Researcher: The target is a predicted ATPase (AAA+ superfamily) from Enterocloster clostridioformis, possibly just one domain of it.

Target sequence: MVRAINWLYHFGIIGFCGKIVELDILDFKPGRRCYFMDLGIANFYMTQAGLDKASINGTLNENYVYINLVKRLDFPQQIAFETPAFATYKNREIDFYVQSLKERTRYAVEVKSGKQSGNTAKKALYDGKADYLLYLKGNTHGGVEGKTITRPIYALERFHF

Starting minibinder: MITREEAREALLLVFEFLPPDNAEKRADQLLDKIFKNEDTISPFDFVKRFRDSIGEFYDKIYQ

Folding the sequences together gives this model.
């Protein structure tokens, strides 16, 4: 039986996000999370639920990043895997884990809304499980410090993986 | 054909970003609009009525 959620996917209302278990790219679990393909829908439901602005903005920013990563799977494909994916590491989550298609460079991606420190992504970098840490923030000019890359969220569309 | 329970599973996954009590409330409200008095509906009607309910909400907000 086809799950009803797949019809929402098939008609473009949602997209699926996979899970990379403990940063092992061979352990990719498809369809572990979904996102709206229209941010207005996500914003509507969060507003009706009475969530505070910071929580809404953080969730919308994460959904925006998801949509951008989906575009990077279109021809010509820039990133690996069949869908965008979040990851787990040491029983904690990393917002997205991205591998460039050509160079196979591994990025631990954190979408910062001021709510999280990104400690799990830093640990992944320190342990050699990621090559770069990419912080996507709403209020920044960007920068690079060692293997930590900071960019404003809207600059992701021009970021070269 | 899609049953109400099958659709509820999908809506709870869609609403996982909401607090659990709110997610269940929104899913049940939406199911009532989508299924009305029907026990099952076609996949096409499920998607169409989902979209229609969202459009209805937008119209209320921006009117």

All structures and binding outcomes here are computed estimates, and none has been measured.

The first step is E6I with E9N in the binder's first helix. E6 grazes the target's M1 and A4, and E9 forms a salt bridge with its R3. What is expected relative to the starting design?

Modeller: Binding is likely much impaired, with no reliable pose, so the start remains the baseline. Losing the salt bridge may matter, but so may putting a greasy side chain at position 6.

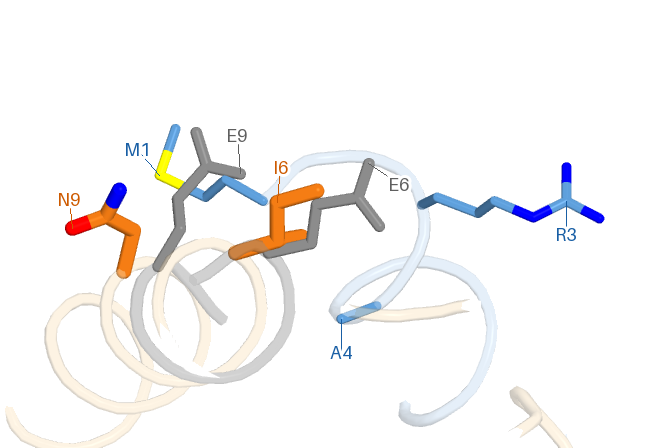
E6I and E9N near target M1, R3 and A4, with old side chains gray, new ones orange and target residues blue. In every panel, a dashed line is a polar contact in that particular model; a bond that most other predictions lack is treated as absent in the text.

Researcher: Binder L13, in the first helix, rests on target I5, and P43, in the third, on target W7. Should I expect L13E with P43G to boost binding?

Modeller: Yes, a large boost is predicted, and this becomes the baseline. E13 keeps the I5 contact and adds a salt bridge to target R3, while G43 only brushes W7. Binder I2, V14 and F17 gain packing on target W7, I5 and A42, respectively. Charge pairing or a closer fit could be responsible, and neither mutation can take sole credit.

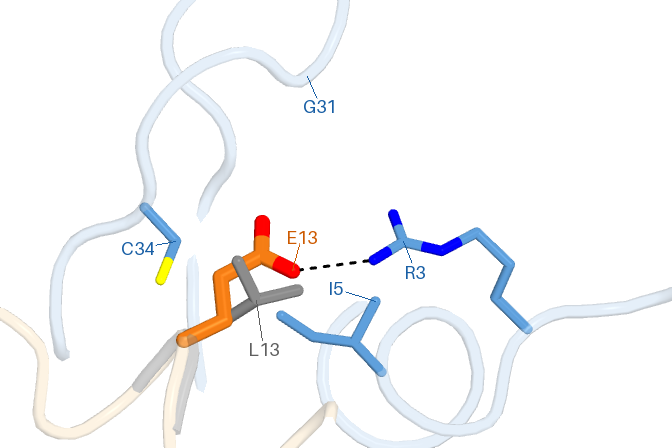
L13E with target R3, I5, G31 and C34.

Researcher: The binder's F44, in the third helix, lies against target F11. Does F44E push affinity up or down?

Modeller: Neither direction, the predictions suggest, so the baseline stays. E44 leans on target W7 instead. The aromatic contact seems dispensable.

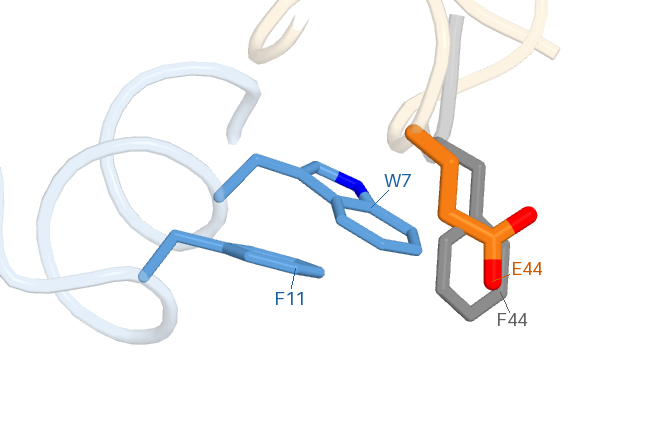
F44E with target W7 and F11.

Researcher: Further along that helix, I54 meets target I41 and Y45. What's the outcome of I54M?

Modeller: No meaningful shift is predicted, and I54 stays. Methionine keeps both contacts and reaches target F44. Either hydrophobic side chain appears to suit this patch.

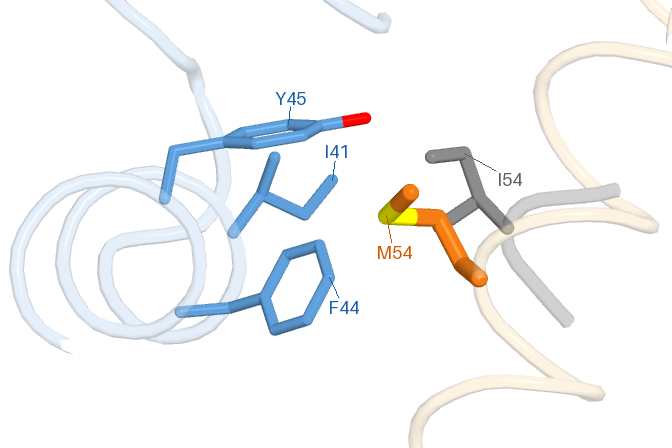
I54M with target I41, F44 and Y45.

Researcher: Binder V14 sits against target I5 and F36, and Y58 hydrogen-bonds to the backbone of target G40. How should V14W with Y58F compare with the baseline?

Modeller: Predicted binding is far weaker, with no trustworthy pose, and both are dropped. Tryptophan may be too bulky for the valine's space, and phenylalanine lacks the hydroxyl for that hydrogen bond. Either could be the cause.

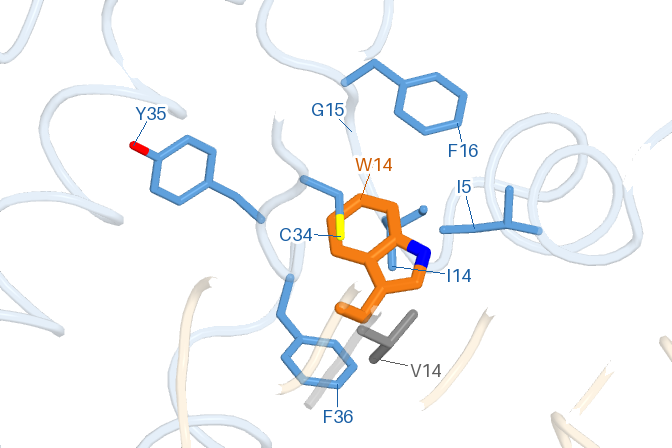
V14W laid onto the earlier pose, with target I5, I14, C34 and F36 among the residues drawn.

Researcher: Y62, near the binder's C-terminus, has no persistent target contact. Should I expect a gain from Y62V?

Modeller: No, expect no change, and the tyrosine stays. Valine makes no lasting contact either. Binder F17 loses its contact with target A42, and L18 with Y45, at no apparent cost.

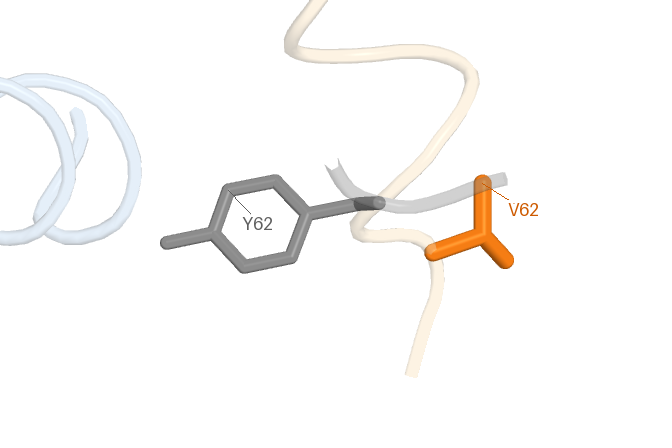
Y62V, with the old binder laid onto the new pose and no target residue close enough to draw.

Researcher: Binder E13 pairs with target R3 and touches I5. R51, in the third helix, lies on target F11 and hydrogen-bonds to its backbone. Which way do E13Q and R51W move affinity?

Modeller: Neither way in the model, so neither is kept. Q13 loses the salt bridge but retains I5, touches target R32 and hydrogen-bonds to its backbone. W51 leaves F11 and just grazes target I41. The new contacts may offset the losses, or the old ones may contribute little.

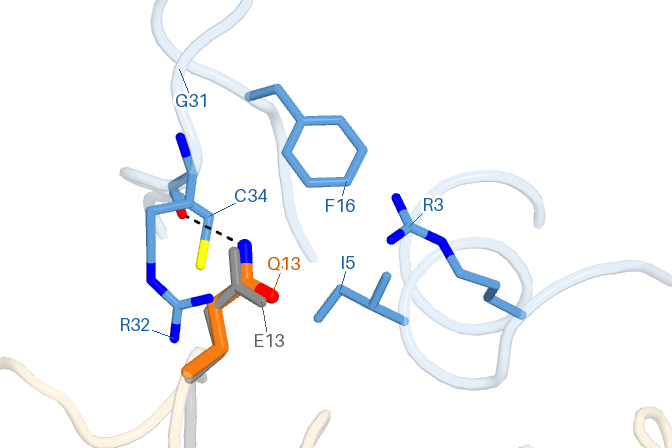
E13Q with target R3, I5, F16, G31, R32 and C34.

Researcher: What comes of E13F with N22L? Binder E13 has those same R3 and I5 contacts, and N22, in the second helix, touches target A49.

Modeller: No meaningful shift is expected, so the baseline holds. F13 spreads across target I5, F16, R32, R33 and C34, while L22 skims A49 and L51. Broader packing may substitute for the salt bridge.

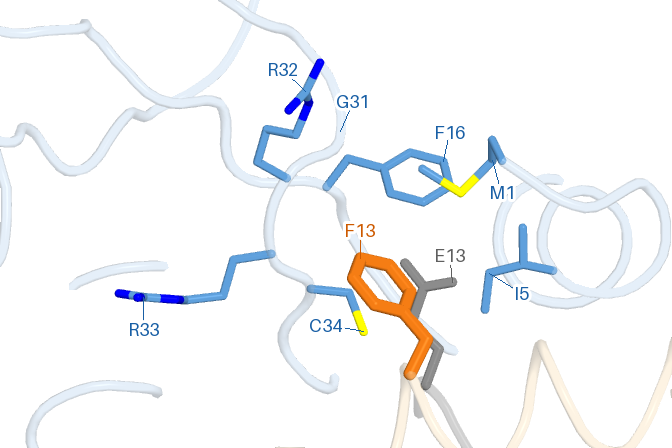
E13F with target I5, F16, R32, R33 and C34 among the residues drawn.

Researcher: Now E13R replaces that same glutamate, together with P19D in the binder's loop, where proline rests on target L51. What is the expected result?

Modeller: Binding is likely impaired, and both are discarded. R13 hydrogen-bonds to the backbone of target G31 and R32, but brings its positive charge close to R32's. D19 still touches L51, while binder F17 loses target F36 and A42. Repulsion or a disturbed loop could explain the decline, despite a new salt bridge from binder E16 to R32.

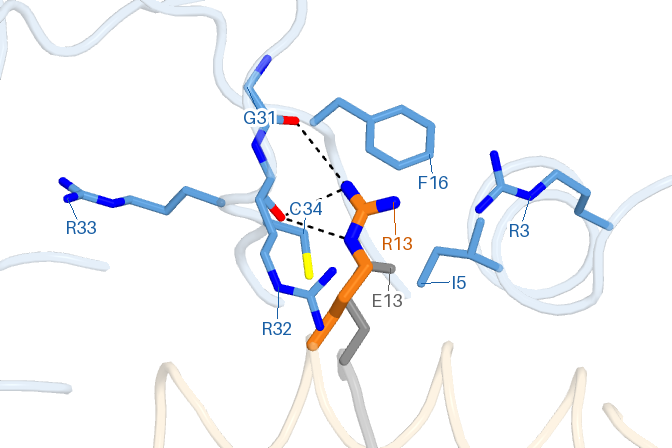
E13R with target R3, I5, G31 and R32 among the residues drawn.

Researcher: Binder E6 lightly touches target A4, and F57, in the third helix, lies on target F44. Should E6L with F57Y strengthen binding?

Modeller: No, expect a steep decline, so neither is adopted. The binder is modelled in a different pose, with L6 on target A49 and Y57 on M1, V2 and I5. Both hydrophobic replacements of E6 accompany large predicted losses, but each comes with another mutation, so that is only a suspicion.

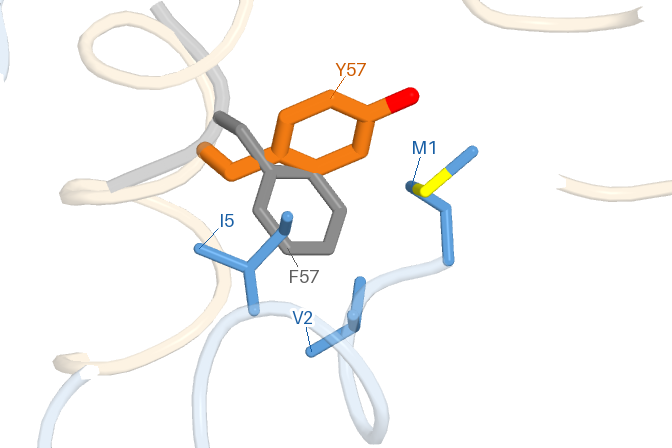
F57Y near target M1, V2 and I5, with the old binder laid onto the new pose.

Researcher: R26, in the binder's second helix, contacts target Y45 and Q48. V47, in the third, contacts target W7 and F11. Do R26F and V47A send affinity up or down?

Modeller: Up, according to the prediction, and the pair joins the baseline. F26 keeps Y45 and Q48 and adds target A49, while A47 retains both aromatic neighbours. Binder K48 gains target F11, and F50 gains F36. A ring may suit that uncharged surface, or alanine may let the helix settle closer; their effects aren't separated.

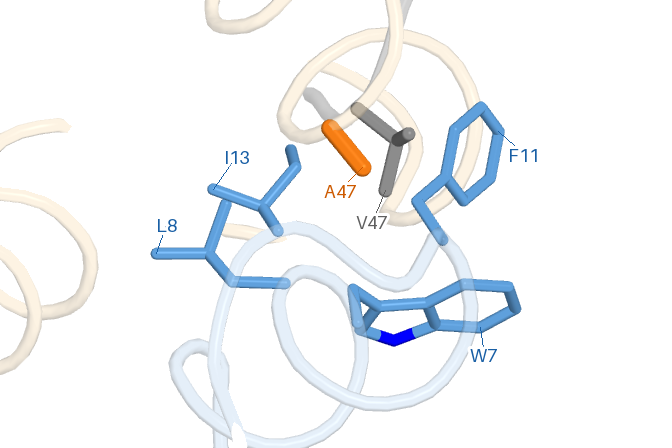
V47A with target W7, L8, F11 and I13.

Researcher: In the same third helix, G43 brushes target W7 and K48 rests on target F11. What's the outcome of G43L with K48I?

Modeller: A large predicted reduction, without a dependable pose, so the baseline is unchanged. Leucine might crowd W7, or branched isoleucine might fit F11 less well than flexible lysine.

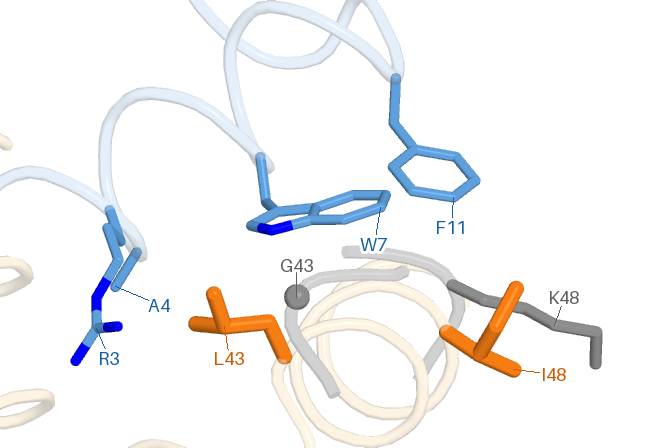
G43L and K48I with target R3, A4, W7 and F11.

Researcher: Binder K25, in the second helix, has no regular contact with the target. How should K25R fare?

Modeller: Binding is likely comparable, and lysine stays. Arginine keeps the charge and only just reaches target Q48, apparently too little to matter.

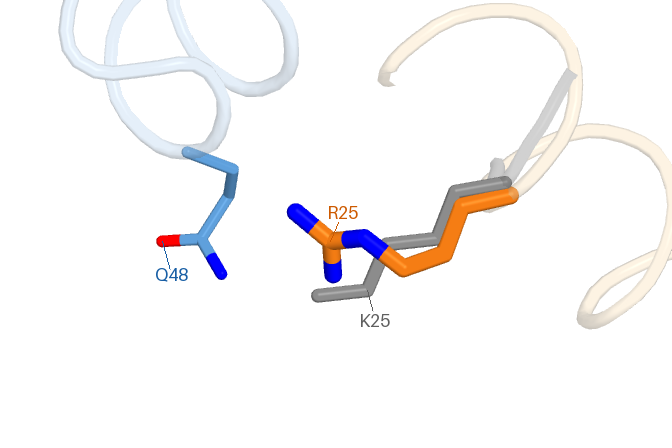
K25R with target Q48.

Researcher: In the binder's first helix, V14 nestles against target I5, I14 and F36, and F15 against F36 and Y45. Should I expect V14D with F15M to help?

Modeller: No, a severe decline is predicted, with no convincing pose, and both are set aside. Burying aspartate among hydrophobic residues is usually costly, and methionine gives up a ring beside aromatic partners. Both may contribute.

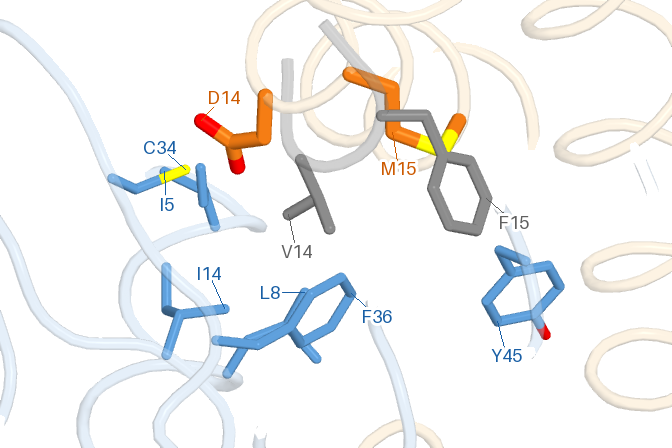
V14D and F15M laid onto the earlier pose, with target I5, L8, I14, C34, F36 and Y45.

Researcher: Binder L18, in the loop, touches target Y45 and M46, and N22 touches target A49. What's your view on the direction of affinity with L18I and N22S?

Modeller: It seems level in the predictions, so neither is carried forward. I18 keeps M46 and trades Y45 for A49, which S22 also touches. Position 18 stays hydrophobic, which may be enough.

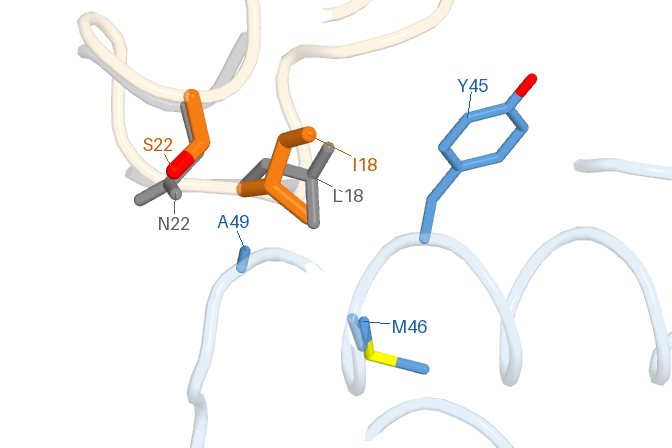
L18I and N22S with target Y45, M46 and A49.

Researcher: And what does N22Y do alone, replacing that asparagine beside target A49?

Modeller: No meaningful shift is predicted, and N22 remains. Tyrosine touches the same alanine. With the leucine and serine variants also comparable, this position looks tolerant.

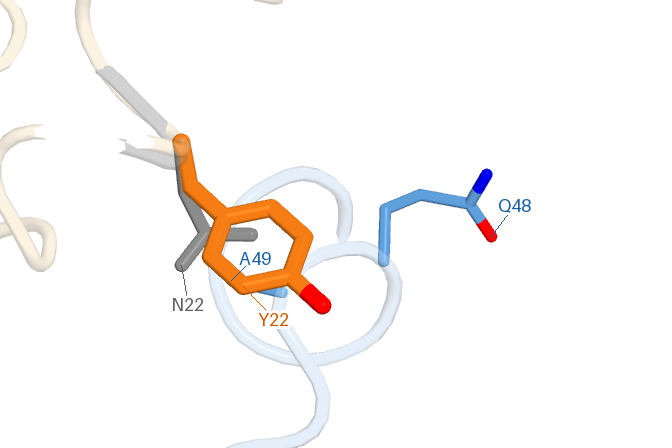
N22Y with target Q48 and A49.

Researcher: F17, in the binder's loop, sits among target F36, A42 and M46. What is expected of F17I against the baseline?

Modeller: Binding is likely greatly impaired, so phenylalanine stays. I17 loses those partners and touches target T59 instead, and binder F50 loses F36 too. Since this is a lone mutation, it suggests that hydrophobicity isn't sufficient here: the site seems to need the ring's size and flat shape.

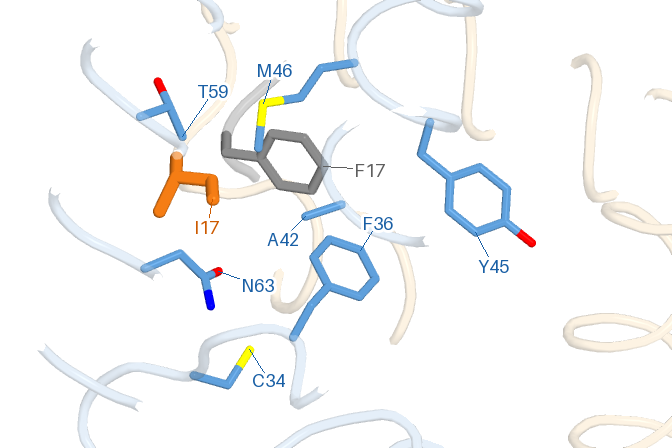
F17I with target F36, A42, M46 and T59 among the residues drawn.

Researcher: L30, in the binder's second helix, makes only glancing contact with target Y45. Should I expect L30H to boost binding?

Modeller: Yes, a boost is likely, and it enters the baseline. H30 hydrogen-bonds to Y45. Binder Y58 and Y62 gain packing on target F44, and I61 on Q48, though some contacts go, including Y58's hydrogen bond to target D38. Histidine probably offers the tyrosine's hydroxyl a partner that leucine cannot.

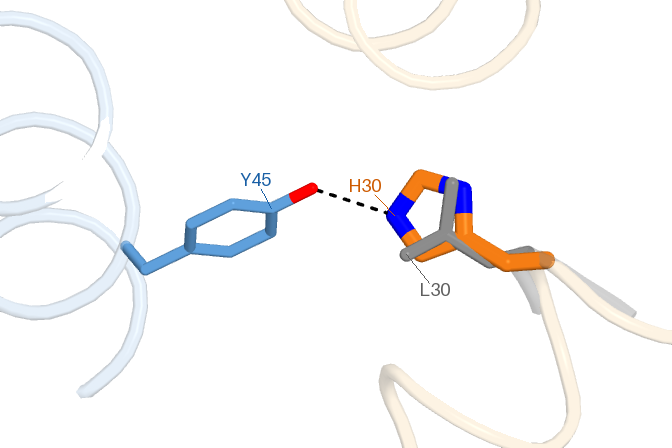
L30H with target Y45.

Researcher: Which design comes out best overall, and what does this target want?

Modeller: The one carrying L13E, R26F, L30H, P43G and V47A, predicted to bind far better than the start, with a confidently modelled interface.

Its sequence: MITREEAREALLEVFEFLPPDNAEKFADQHLDKIFKNEDTISGFDFAKRFRDSIGEFYDKIYQ

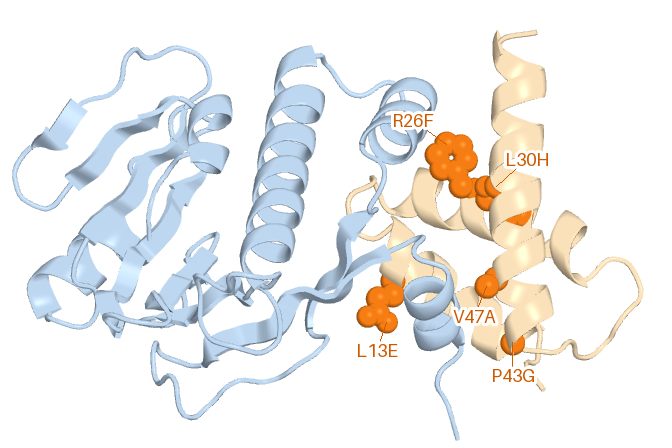
The whole final complex, with the target pale blue, the binder pale orange and side chains that differ from the start as orange spheres.

Modeller: The predictions favor a largely hydrophobic interface with polar partners in select places. The firmest single-mutation evidence is for phenylalanine at binder position 17, against target F36, A42 and M46, and histidine at 30, bonding to target Y45. Binder V14 and F15 also cover target F36, while F46 and F50 cover target L8, though those last two are never varied.

From paired mutations, the predictions favor glutamate at binder position 13 near target R3, an aromatic ring at 26 against target Y45 and Q48, and small residues at 43 and 47 near target W7. Neutral residues at 13 also appear workable, binder positions 22, 25, 44 and 62 tolerate the changes tried, and 54 accepts isoleucine or methionine.

The clearest thing to avoid is losing the ring at 17. More tentatively, the predictions disfavor bulk or charge at 14, positive charge at 13, leucine at 43 and hydrophobic replacements at 6, each seen only alongside another mutation.